The target is a bacterial putative DrsE domain protein.

Target sequence: MKKFLFILTNQPYNGTDNAYNALRLAKTLKEKGEEVRIFLMNNAVDLARNSTKKPENYDVDLVAMLKELYASGAMLKVCGSCQTRCGLHAGEPYFEAEVKGSMDILSEWVRQCDQAMTF

Starting nanobody (VHH), numbered sequentially along the chain: DVQLVESGGGLVQPGGSLRLSCAASGFTSSIYMMGWFRQAPGKEREFIGAISWSSGKTWYAYSEKGRFTISRDNSKNTLYLQMNSLRPEDTAVYYCAARLRSRGLNERTLYWGQGTLVTVSS

Predicted starting complex, target first:
Amino acid sequence: MKKFLFILTNQPYNGTDNAYNALRLAKTLKEKGEEVRIFLMNNAVDLARNSTKKPENYDVDLVAMLKELYASGAMLKVCGSCQTRCGLHAGEPYFEAEVKGSMDILSEWVRQCDQAMTF
Amino acid sequence: DVQLVESGGGLVQPGGSLRLSCAASGFTSSIYMMGWFRQAPGKEREFIGAISWSSGKTWYAYSEKGRFTISRDNSKNTLYLQMNSLRPEDTAVYYCAARLRSRGLNERTLYWGQGTLVTVSS
């Protein structure tokens, strides 16, 4: 079992499939029995906010997709200092207080994982 | 460490119901979330749903909504899975899992039970 670190930095629903492809790969690796760790920073912290809503023309709810990964055993941490400064919903709470993370946690995950990928 | 023991599995006819229990013991004060998974022969382990231990908020896999209900009893450190309208495709080993609150930088591995077999067959 390998450990995969996903570092997401981009705004969800930003006109690209950046967040969708990151979450889809994370789900696939987890289904294949690998350990998945997800760290959200920069504008990607909006993925952890209930205030982020799926646009009407999308068929995938990215916040719901992240929540299912988290609830099903993926590790999730979200940059704490970014909560007030980052994203379209800056200042809004994360959906779960226990996911608040730090650079110390990210540094440990970078050291422990077999691969780290930034999206 | 926390120990999880599932019970309540067995043989049931199609259309029947079954209630699984998962008793947690050991370092249970740090339990943050618990959930149910299953593994059918030759398949990957599949997420069913989870419940936040403090708030009681539930999450279900999209495909499992409507037939399965997750609940908990904090006073007994016990997680439940109520399964209704069972089908032969629900035959699997059912696993309980717990996520513990962590203060450390390296924490939060899911802790797993040993599983309980559910067989749906006429």
């Amino acid at each position: 079992m390998k450990k995969f670190l996903f570092i997401l930095t981009n705004q969800p629903y930003n006109g690209t499939d950046n967040a969708y492809n990151a979450l889809r790969l994370a789900k696939t690796l987890k289904e294949k029995g690998e350990e998945v760790r997800i760290f959200l920073m920069n504008n990607a912290v909006d993925l952890a906010r209930n205030s982020t809503k799926k646009p009407e023309n999308y068929d995938v709810d990215l916040v719901a997709m992240l929540k299912e990964l988290y609830a099903s055993g993926a590790m999730l941490k979200v940059c704490g200092s970014c909560q007030t400064r980052c994203g379209l919903h800056a200042g809004e709470p994360y959906f779960e207080a226990e996911v608040k993370g730090s650079m110390d946690i990210l540094s440990e995950w970078v050291r422990q994982c077999d691969q780290a990928m930034t999206f | 460490d926390v120990q999880l023991v599932e019970s309540g599995g067995g043989l049931v006819q199609p259309g029947g119901s079954l209630r699984l229990s998962c008793a947690a013991s050991g370092f249970t004060s740090s339990i943050y979330m618990m959930g149910w998974f299953r593994q059918a022969p030759g398949k990957e382990r599949e997420f069913i749903g989870a419940i936040s231990w403090s708030s009681g908020k539930t999450w279900y896999a999209y495909s499992e909504k409507g037939r399965f209900t997750i609940s908990r009893d904090n006073s007994k450190n016990t997680l439940y899975l109520q399964m209704n309208s069972l089908r032969p495709e629900d035959t699997a080993v059912y696993y309980c899992a717990a996520r513990l609150r962590s203060r450390g930088l390296n924490e939060r591995t899911l802790y797993w039970g040993q599983g309980t077999l559910v067989t749906v067959s006429s």

All structures are computed, and each verdict on binding is predicted from the modeled interface rather than measured.

Step 1, A50->W/R108->V in the nanobody, is predicted to impair binding. In the starting design, our first template, A50 in CDR2 grazes target A71, while R108 in CDR3 rests against target M75. The variant cannot be placed reliably on the target, so its contacts are unknown. Tryptophan may be too bulky for a site that held only a methyl group, but the two effects cannot be separated. Neither substitution is kept.

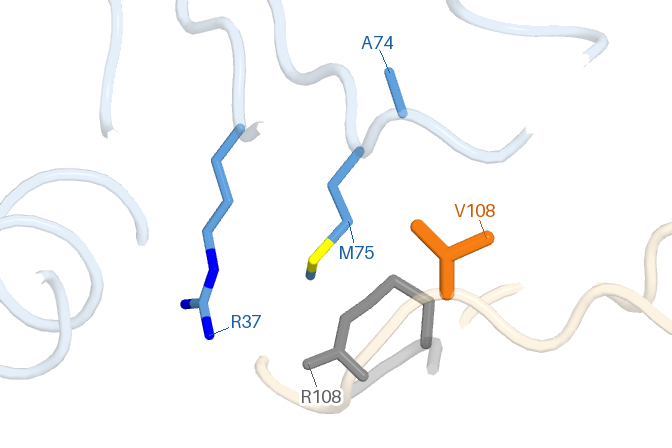
R108->V near target R37, A74 and M75, with the old side chain gray, the new one orange and target residues blue. Each close-up shows one of several predicted models, with close polar atoms joined by dashes; only those that persist from model to model count as bonds in the text.

Step 2 makes S52->R in CDR2, and predicted affinity increases. Serine has no consistent partner, whereas arginine hydrogen-bonds to target Y70, forms salt bridges with target E96 and E98, and lies against the latter. A long, positive side chain seems well suited to reaching this pair of carboxylates. Binder W59 also gains packing with target Y70 and E96, although binder R99 and L110 lose some of theirs. This variant becomes the template.

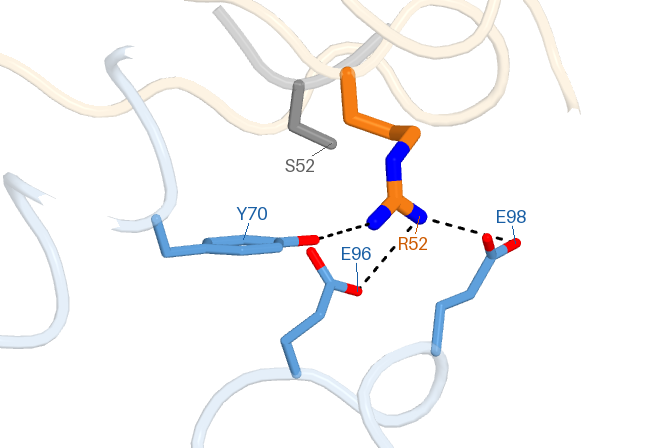
S52->R with target Y70, E96 and E98.

In step 3, E107->Q in CDR3 leaves predicted affinity essentially unchanged. The glutamate makes only glancing contact with target E35. Glutamine, similar in shape but uncharged, settles against target M75, and binder L110 regains its contact with target G73. Added contacts, then, need not bring a predicted gain. The template keeps E107.

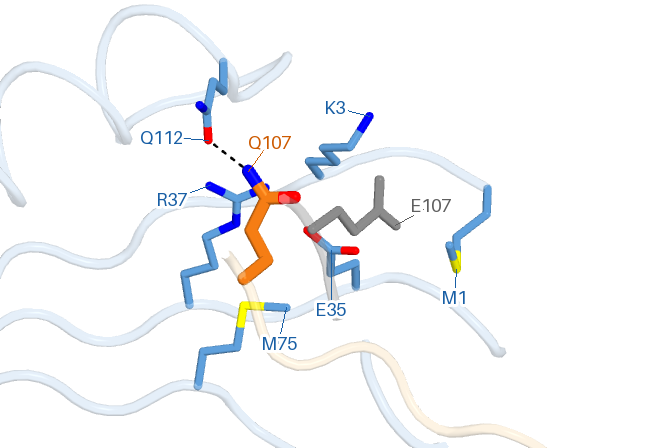
E107->Q among target M1, K3, E35, R37, M75 and Q112.

With A50->L in step 4, predicted affinity decreases sharply. Alanine sits just within reach of target A71, and the leucine variant yields no dependable model of the complex. Because this substitution comes alone, we can assign the loss to position 50. The likely reason is that there is little room for a larger side chain opposite the target helix. A50 stays.

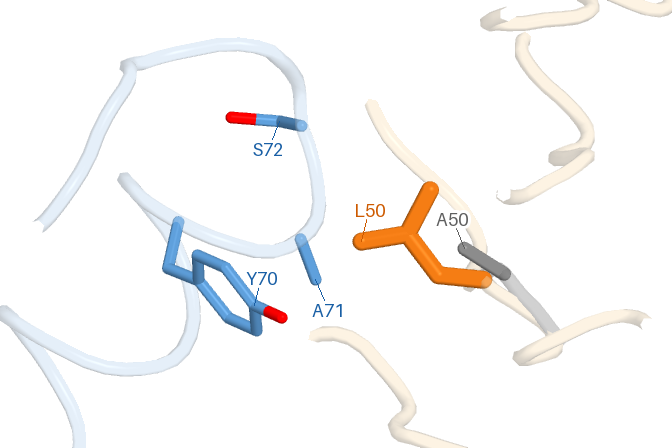
A50->L laid onto the template's pose, beside target Y70, A71 and S72.

Step 5 combines Y32->W/R99->K and is predicted to impair binding severely. In the template, Y32 of CDR1 hydrogen-bonds to target Y70 and leans on target E98, while R99 of CDR3 bonds to the backbone of target Y70 and lies over target G73. The variant's placement is too uncertain to interpret. Both substitutions look conservative, yet tryptophan lacks tyrosine's hydroxyl, and lysine lacks arginine's flat array of hydrogen-bond donors. Either difference could matter, and the pair is dropped.

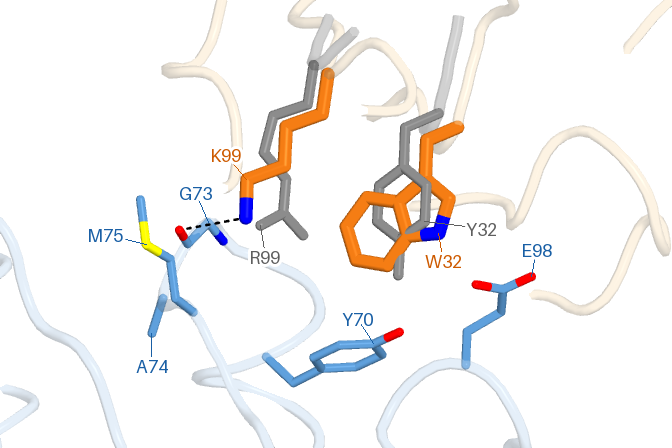
Y32->W/R99->K with target Y70, G73, A74, M75 and E98.

Step 6 shortens two CDR3 side chains, R108->G/L110->A, and is predicted to improve binding. Beforehand, R108 only brushes target E35 and M75, and L110 only brushes target S72 and G73. Afterward, neither position holds a lasting contact, so the contacts do not explain the gain. Perhaps shedding marginal bulk lets the loop sit more comfortably. Both substitutions enter the template.

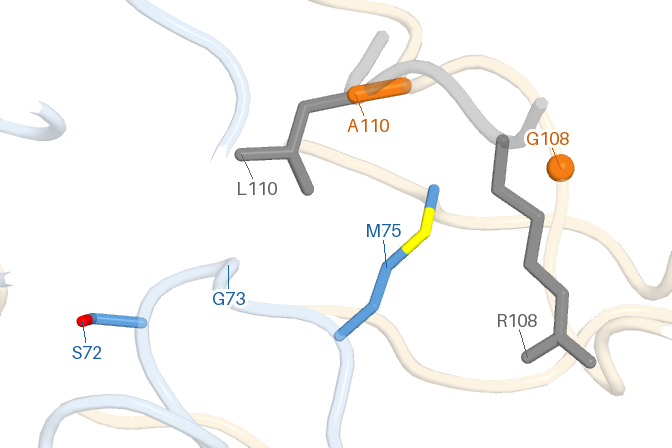
R108->G/L110->A near target S72, G73 and M75.

Predicted affinity decreases greatly in step 7, with R52->E/S54->R in CDR2. Binder R52 pairs with target E96 and E98, but E52 puts a negative charge next to target E96. The new arginine offers no replacement: S54 lightly touches target E98, while R54 finds no regular partner. The nanobody shifts, and its F47 loses target A71 and A71's neighbor S72. Charge reversal at 52 is the most plausible cause, though it is not tested alone. The template is unchanged.

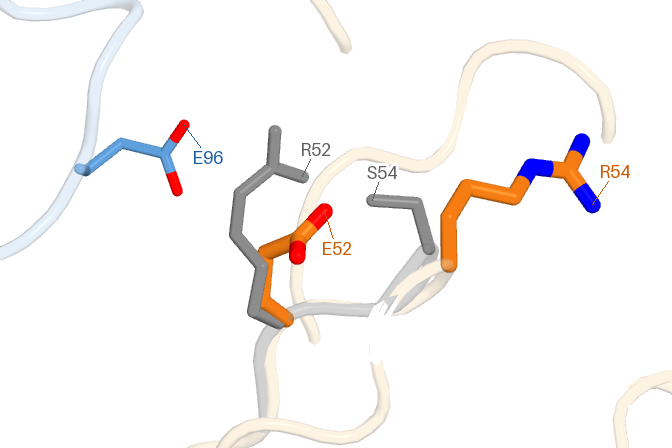
R52->E/S54->R near target E96, with the old binder laid onto the new pose.

Step 8, R99->T/E107->L, is predicted to impair binding heavily. Template R99 hydrogen-bonds to the target backbone at Y70 and A74, and E107 now lies against target M75. Neither replacement maintains a contact. The binder moves, and its M33 and W59 both come away from target Y70. Threonine is probably too short to reach the backbone that arginine holds, although the leucine may share the blame. Both are discarded.

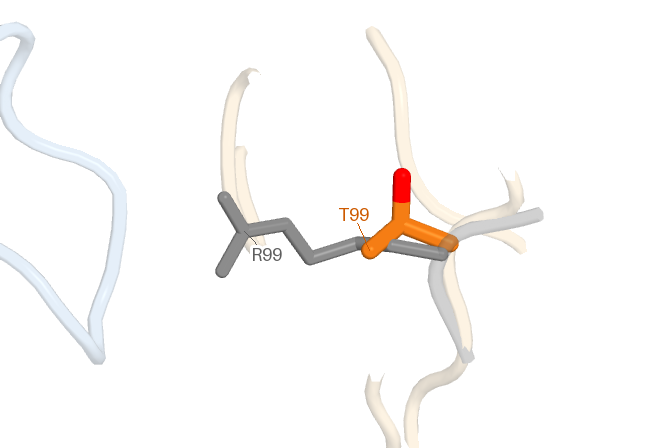
R99->T with the old binder laid onto the new pose and no target residue close enough to be drawn.

In step 9, R52->K/S102->K increases predicted affinity. Lysine at 52 preserves the salt bridges to target E96 and E98, with its packing moving from E98 to E96. Nearby, binder K57 gains a salt bridge to target E96, while binder W59 gives up its contact with that residue. Position 102 in CDR3 has no stable partner before or after. The gain may reflect a better arrangement of charges around the glutamates, the extra positive charge, or both. The pair is carried forward into the template.

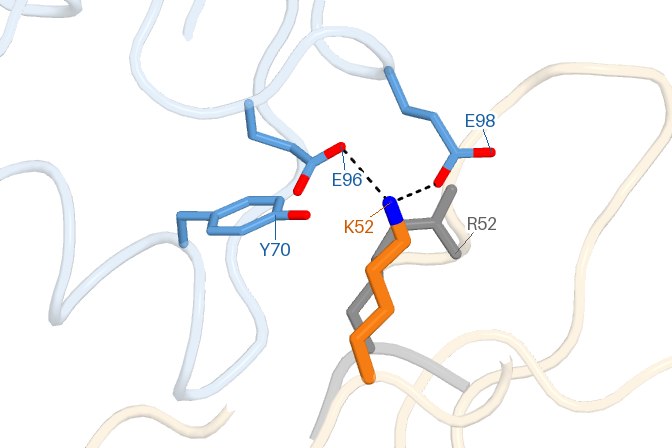
R52->K with target Y70, E96 and E98.

Step 10 introduces N106->G in CDR3, which is predicted to impair binding. Asparagine skims target M75 and K77, and glycine loses even these light contacts. They seem a thin explanation on their own. Glycine also allows more backbone conformations, so a looser loop may contribute. The template retains N106.

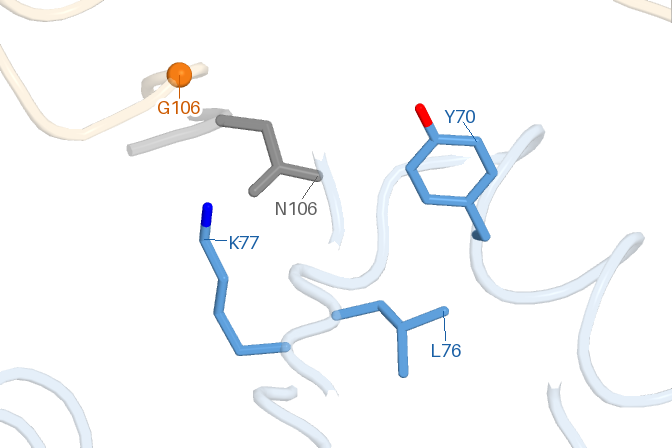
N106->G near target Y70, L76 and K77.

For A50->G/R101->N, step 11, the predicted decrease in affinity is large. In the current template, the A50 methyl group fits against target A71, and R101 in CDR3 forms a salt bridge with target E98. Both interactions vanish and the nanobody repositions, gaining a salt bridge from its E44 to target K27 but losing the one from its K57 to target E96. Together with steps 1 and 4, this suggests that alanine is about the size position 50 needs, though the lost charge at 101 could also account for the result. Neither substitution is adopted.

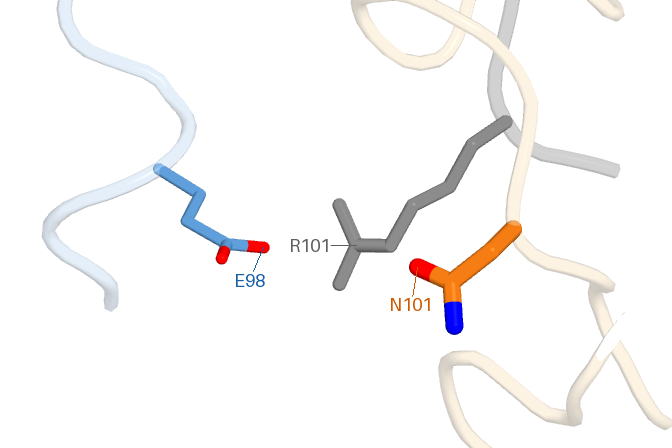
R101->N beside target E98.

Step 12 pairs M33->I/K57->Y and is predicted to impair binding greatly. Binder M33 in CDR1 nestles against target Y70 and A71. Binder K57 in CDR2 hydrogen-bonds to the backbone of target F95 and pairs with target E96. No trustworthy pose emerges for the variant, but we know that tyrosine cannot form that salt bridge and that isoleucine differs from methionine in shape. The template stands.

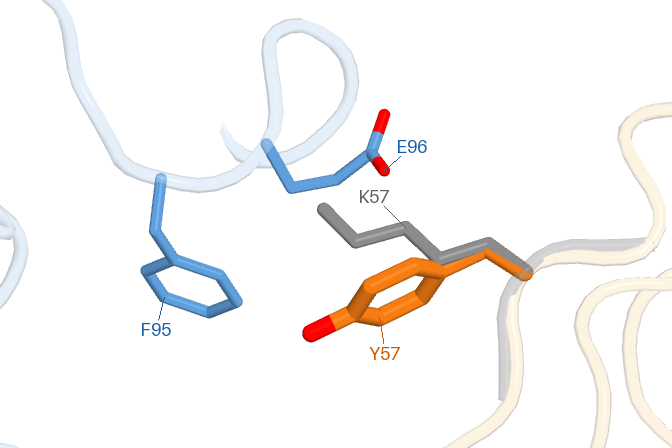
K57->Y laid onto the template's pose, next to target F95 and E96.

Step 13 takes M33->I alone, and predicted affinity decreases. Isoleucine still meets target Y70 and A71, but the nanobody sits differently: its F47 leaves target S72, its W59 leaves target A71, and its K57 loses the salt bridge to target E96. A side chain branched near the backbone apparently cannot fit as flexible methionine does. The loss is smaller than in step 12, which suggests that K57->Y adds a cost of its own there. M33 remains.

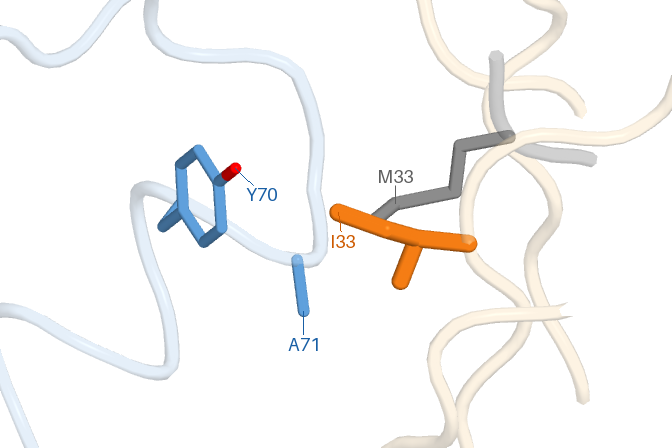
M33->I against target Y70 and A71.

In step 14, M33->V/T109->W brings a steep decrease in predicted affinity. Template M33 covers target Y70 and A71, whereas T109 in CDR3 has only a slight touch on target M1 and E35. How the variant sits is unresolved. Valine is branched like isoleucine and shorter still, so it may fit poorly, and tryptophan may crowd the edge of the interface. The pair is set aside.

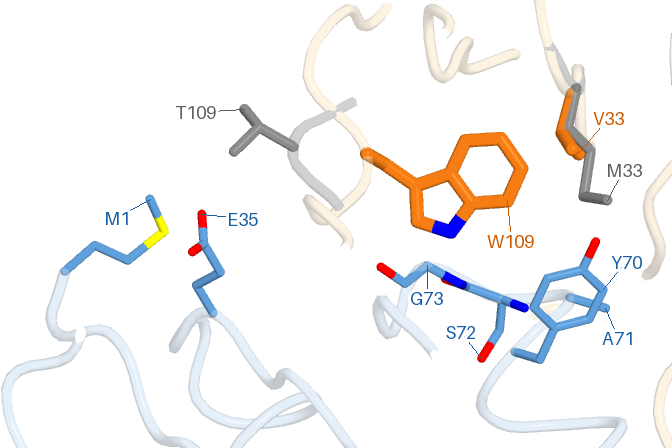
M33->V/T109->W laid onto the template's pose, with target M1, E35, Y70, A71, S72 and G73.

Step 15, M33->D/L105->F, is predicted to impair binding markedly. Again the complex cannot be modeled with confidence. Aspartate would put a charge where methionine meets the ring of target Y70 and the methyl group of target A71, and stripping water from a carboxylate is costly. That is a plausible cause, but enlarging L105 in CDR3, which grazes target K77 and W109, may also contribute. We stay with the template.

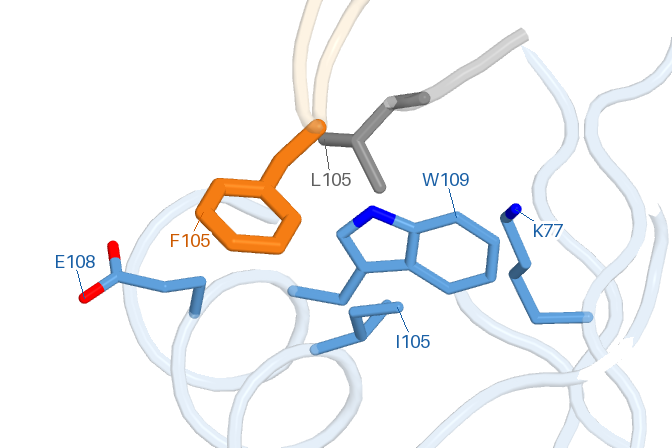
L105->F near target K77, I105, E108 and W109.

When step 16 makes K57->H/N106->V, predicted affinity decreases substantially. Histidine keeps neither the lysine's hydrogen bond to the backbone of target F95 nor its salt bridge to target E96. At 106 the change is modest, from light contact with target M75 and K77 to light contact with M75 alone. Suspicion therefore falls mainly on histidine, which is shorter than lysine and mostly neutral. Neither substitution is retained.

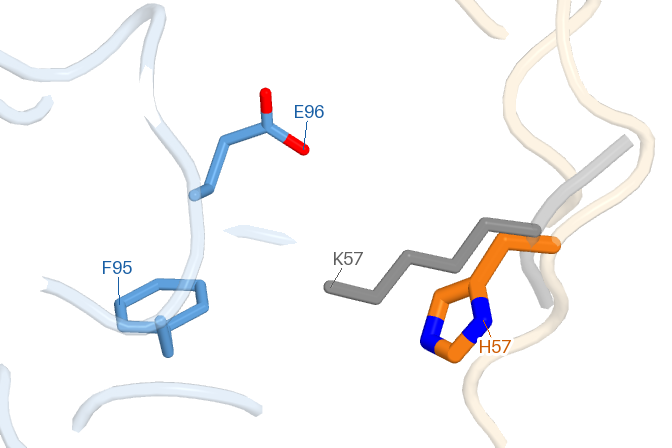
K57->H with target F95 and E96.

The single substitution R99->Y in step 17 is predicted to impair binding severely. Arginine hydrogen-bonds to the target backbone at Y70, G73 and A74, where a helix gives way to a loop. Tyrosine bonds instead to the backbone of target S72 and lies against target S72 and G73. Helix ends of this kind expose carbonyl oxygens, and a guanidinium group can engage several at once, a role that a lone hydroxyl presumably cannot fill. R99 is kept.

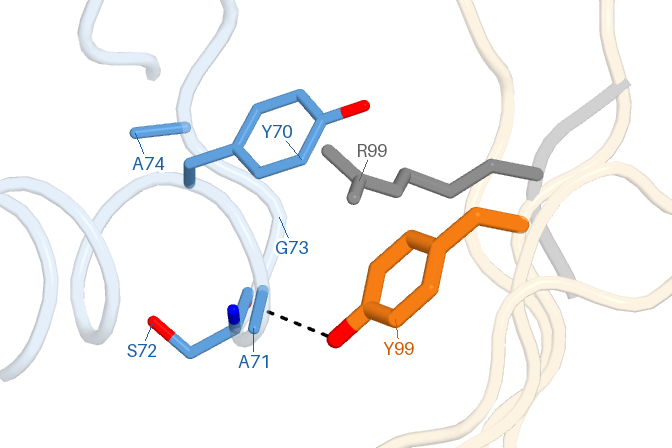
R99->Y with target Y70, A71, S72, G73 and A74.

Step 18 makes K57->E/G104->Y, and predicted affinity decreases sharply. Glutamate at 57 loses the lysine's bonds to target F95 and E96, and binder K52 also loses its salt bridge to target E98. In CDR3, G104 has no consistent contact, and Y104 only just reaches target K77 and I105. As in step 7, a negative charge near the target's glutamates is the likely problem, though replacing glycine could also strain the loop. The pair is rejected.

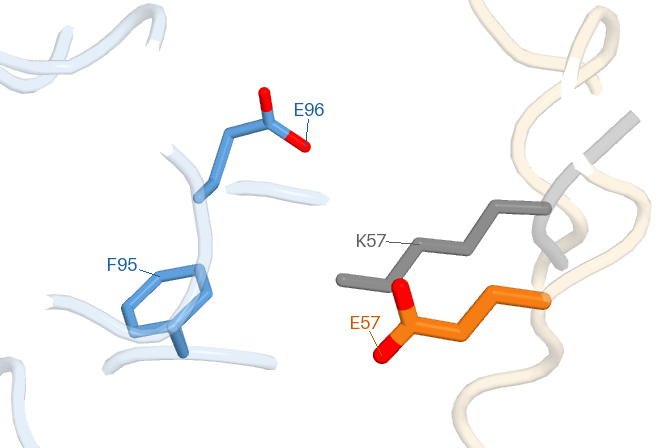
K57->E beside target F95 and E96.

The best design overall is the template from step 9, which differs from the start by S52->K/S102->K/R108->G/L110->A. Its predicted binding is far better than that of the starting design, and its interface is modeled with moderate confidence.

Final sequence: DVQLVESGGGLVQPGGSLRLSCAASGFTSSIYMMGWFRQAPGKEREFIGAIKWSSGKTWYAYSEKGRFTISRDNSKNTLYLQMNSLRPEDTAVYYCAARLRKRGLNEGTAYWGQGTLVTVSS

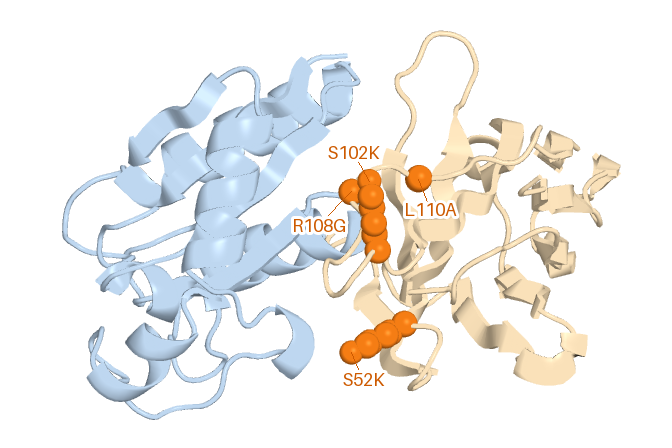
The whole final complex, with the target pale blue, the binder pale orange and the side chains that differ from the start as orange spheres.

Against this target, the predictions favor long, positive side chains facing target E96 and E98. Lysine or arginine serves at binder position 52, supported by K57 and R101. They also favor arginine at binder position 99, holding the target backbone at Y70, G73 and A74. Around the target helix, shape appears to matter most: the binder offers flexible, nonpolar M33 and small A50, surrounded by aromatic F37, F47 and W59, while its Y32 hydrogen-bonds to target Y70. In CDR3, small residues are favored at 108 and 110 as a pair, and asparagine is preferred to glycine at 106.

Single substitutions argue against leucine at binder position 50, isoleucine at 33 and tyrosine at 99. Paired substitutions suggest, less directly, avoiding acidic residues at 33, 52 and 57, and any loss of positive charge at 57 or 101.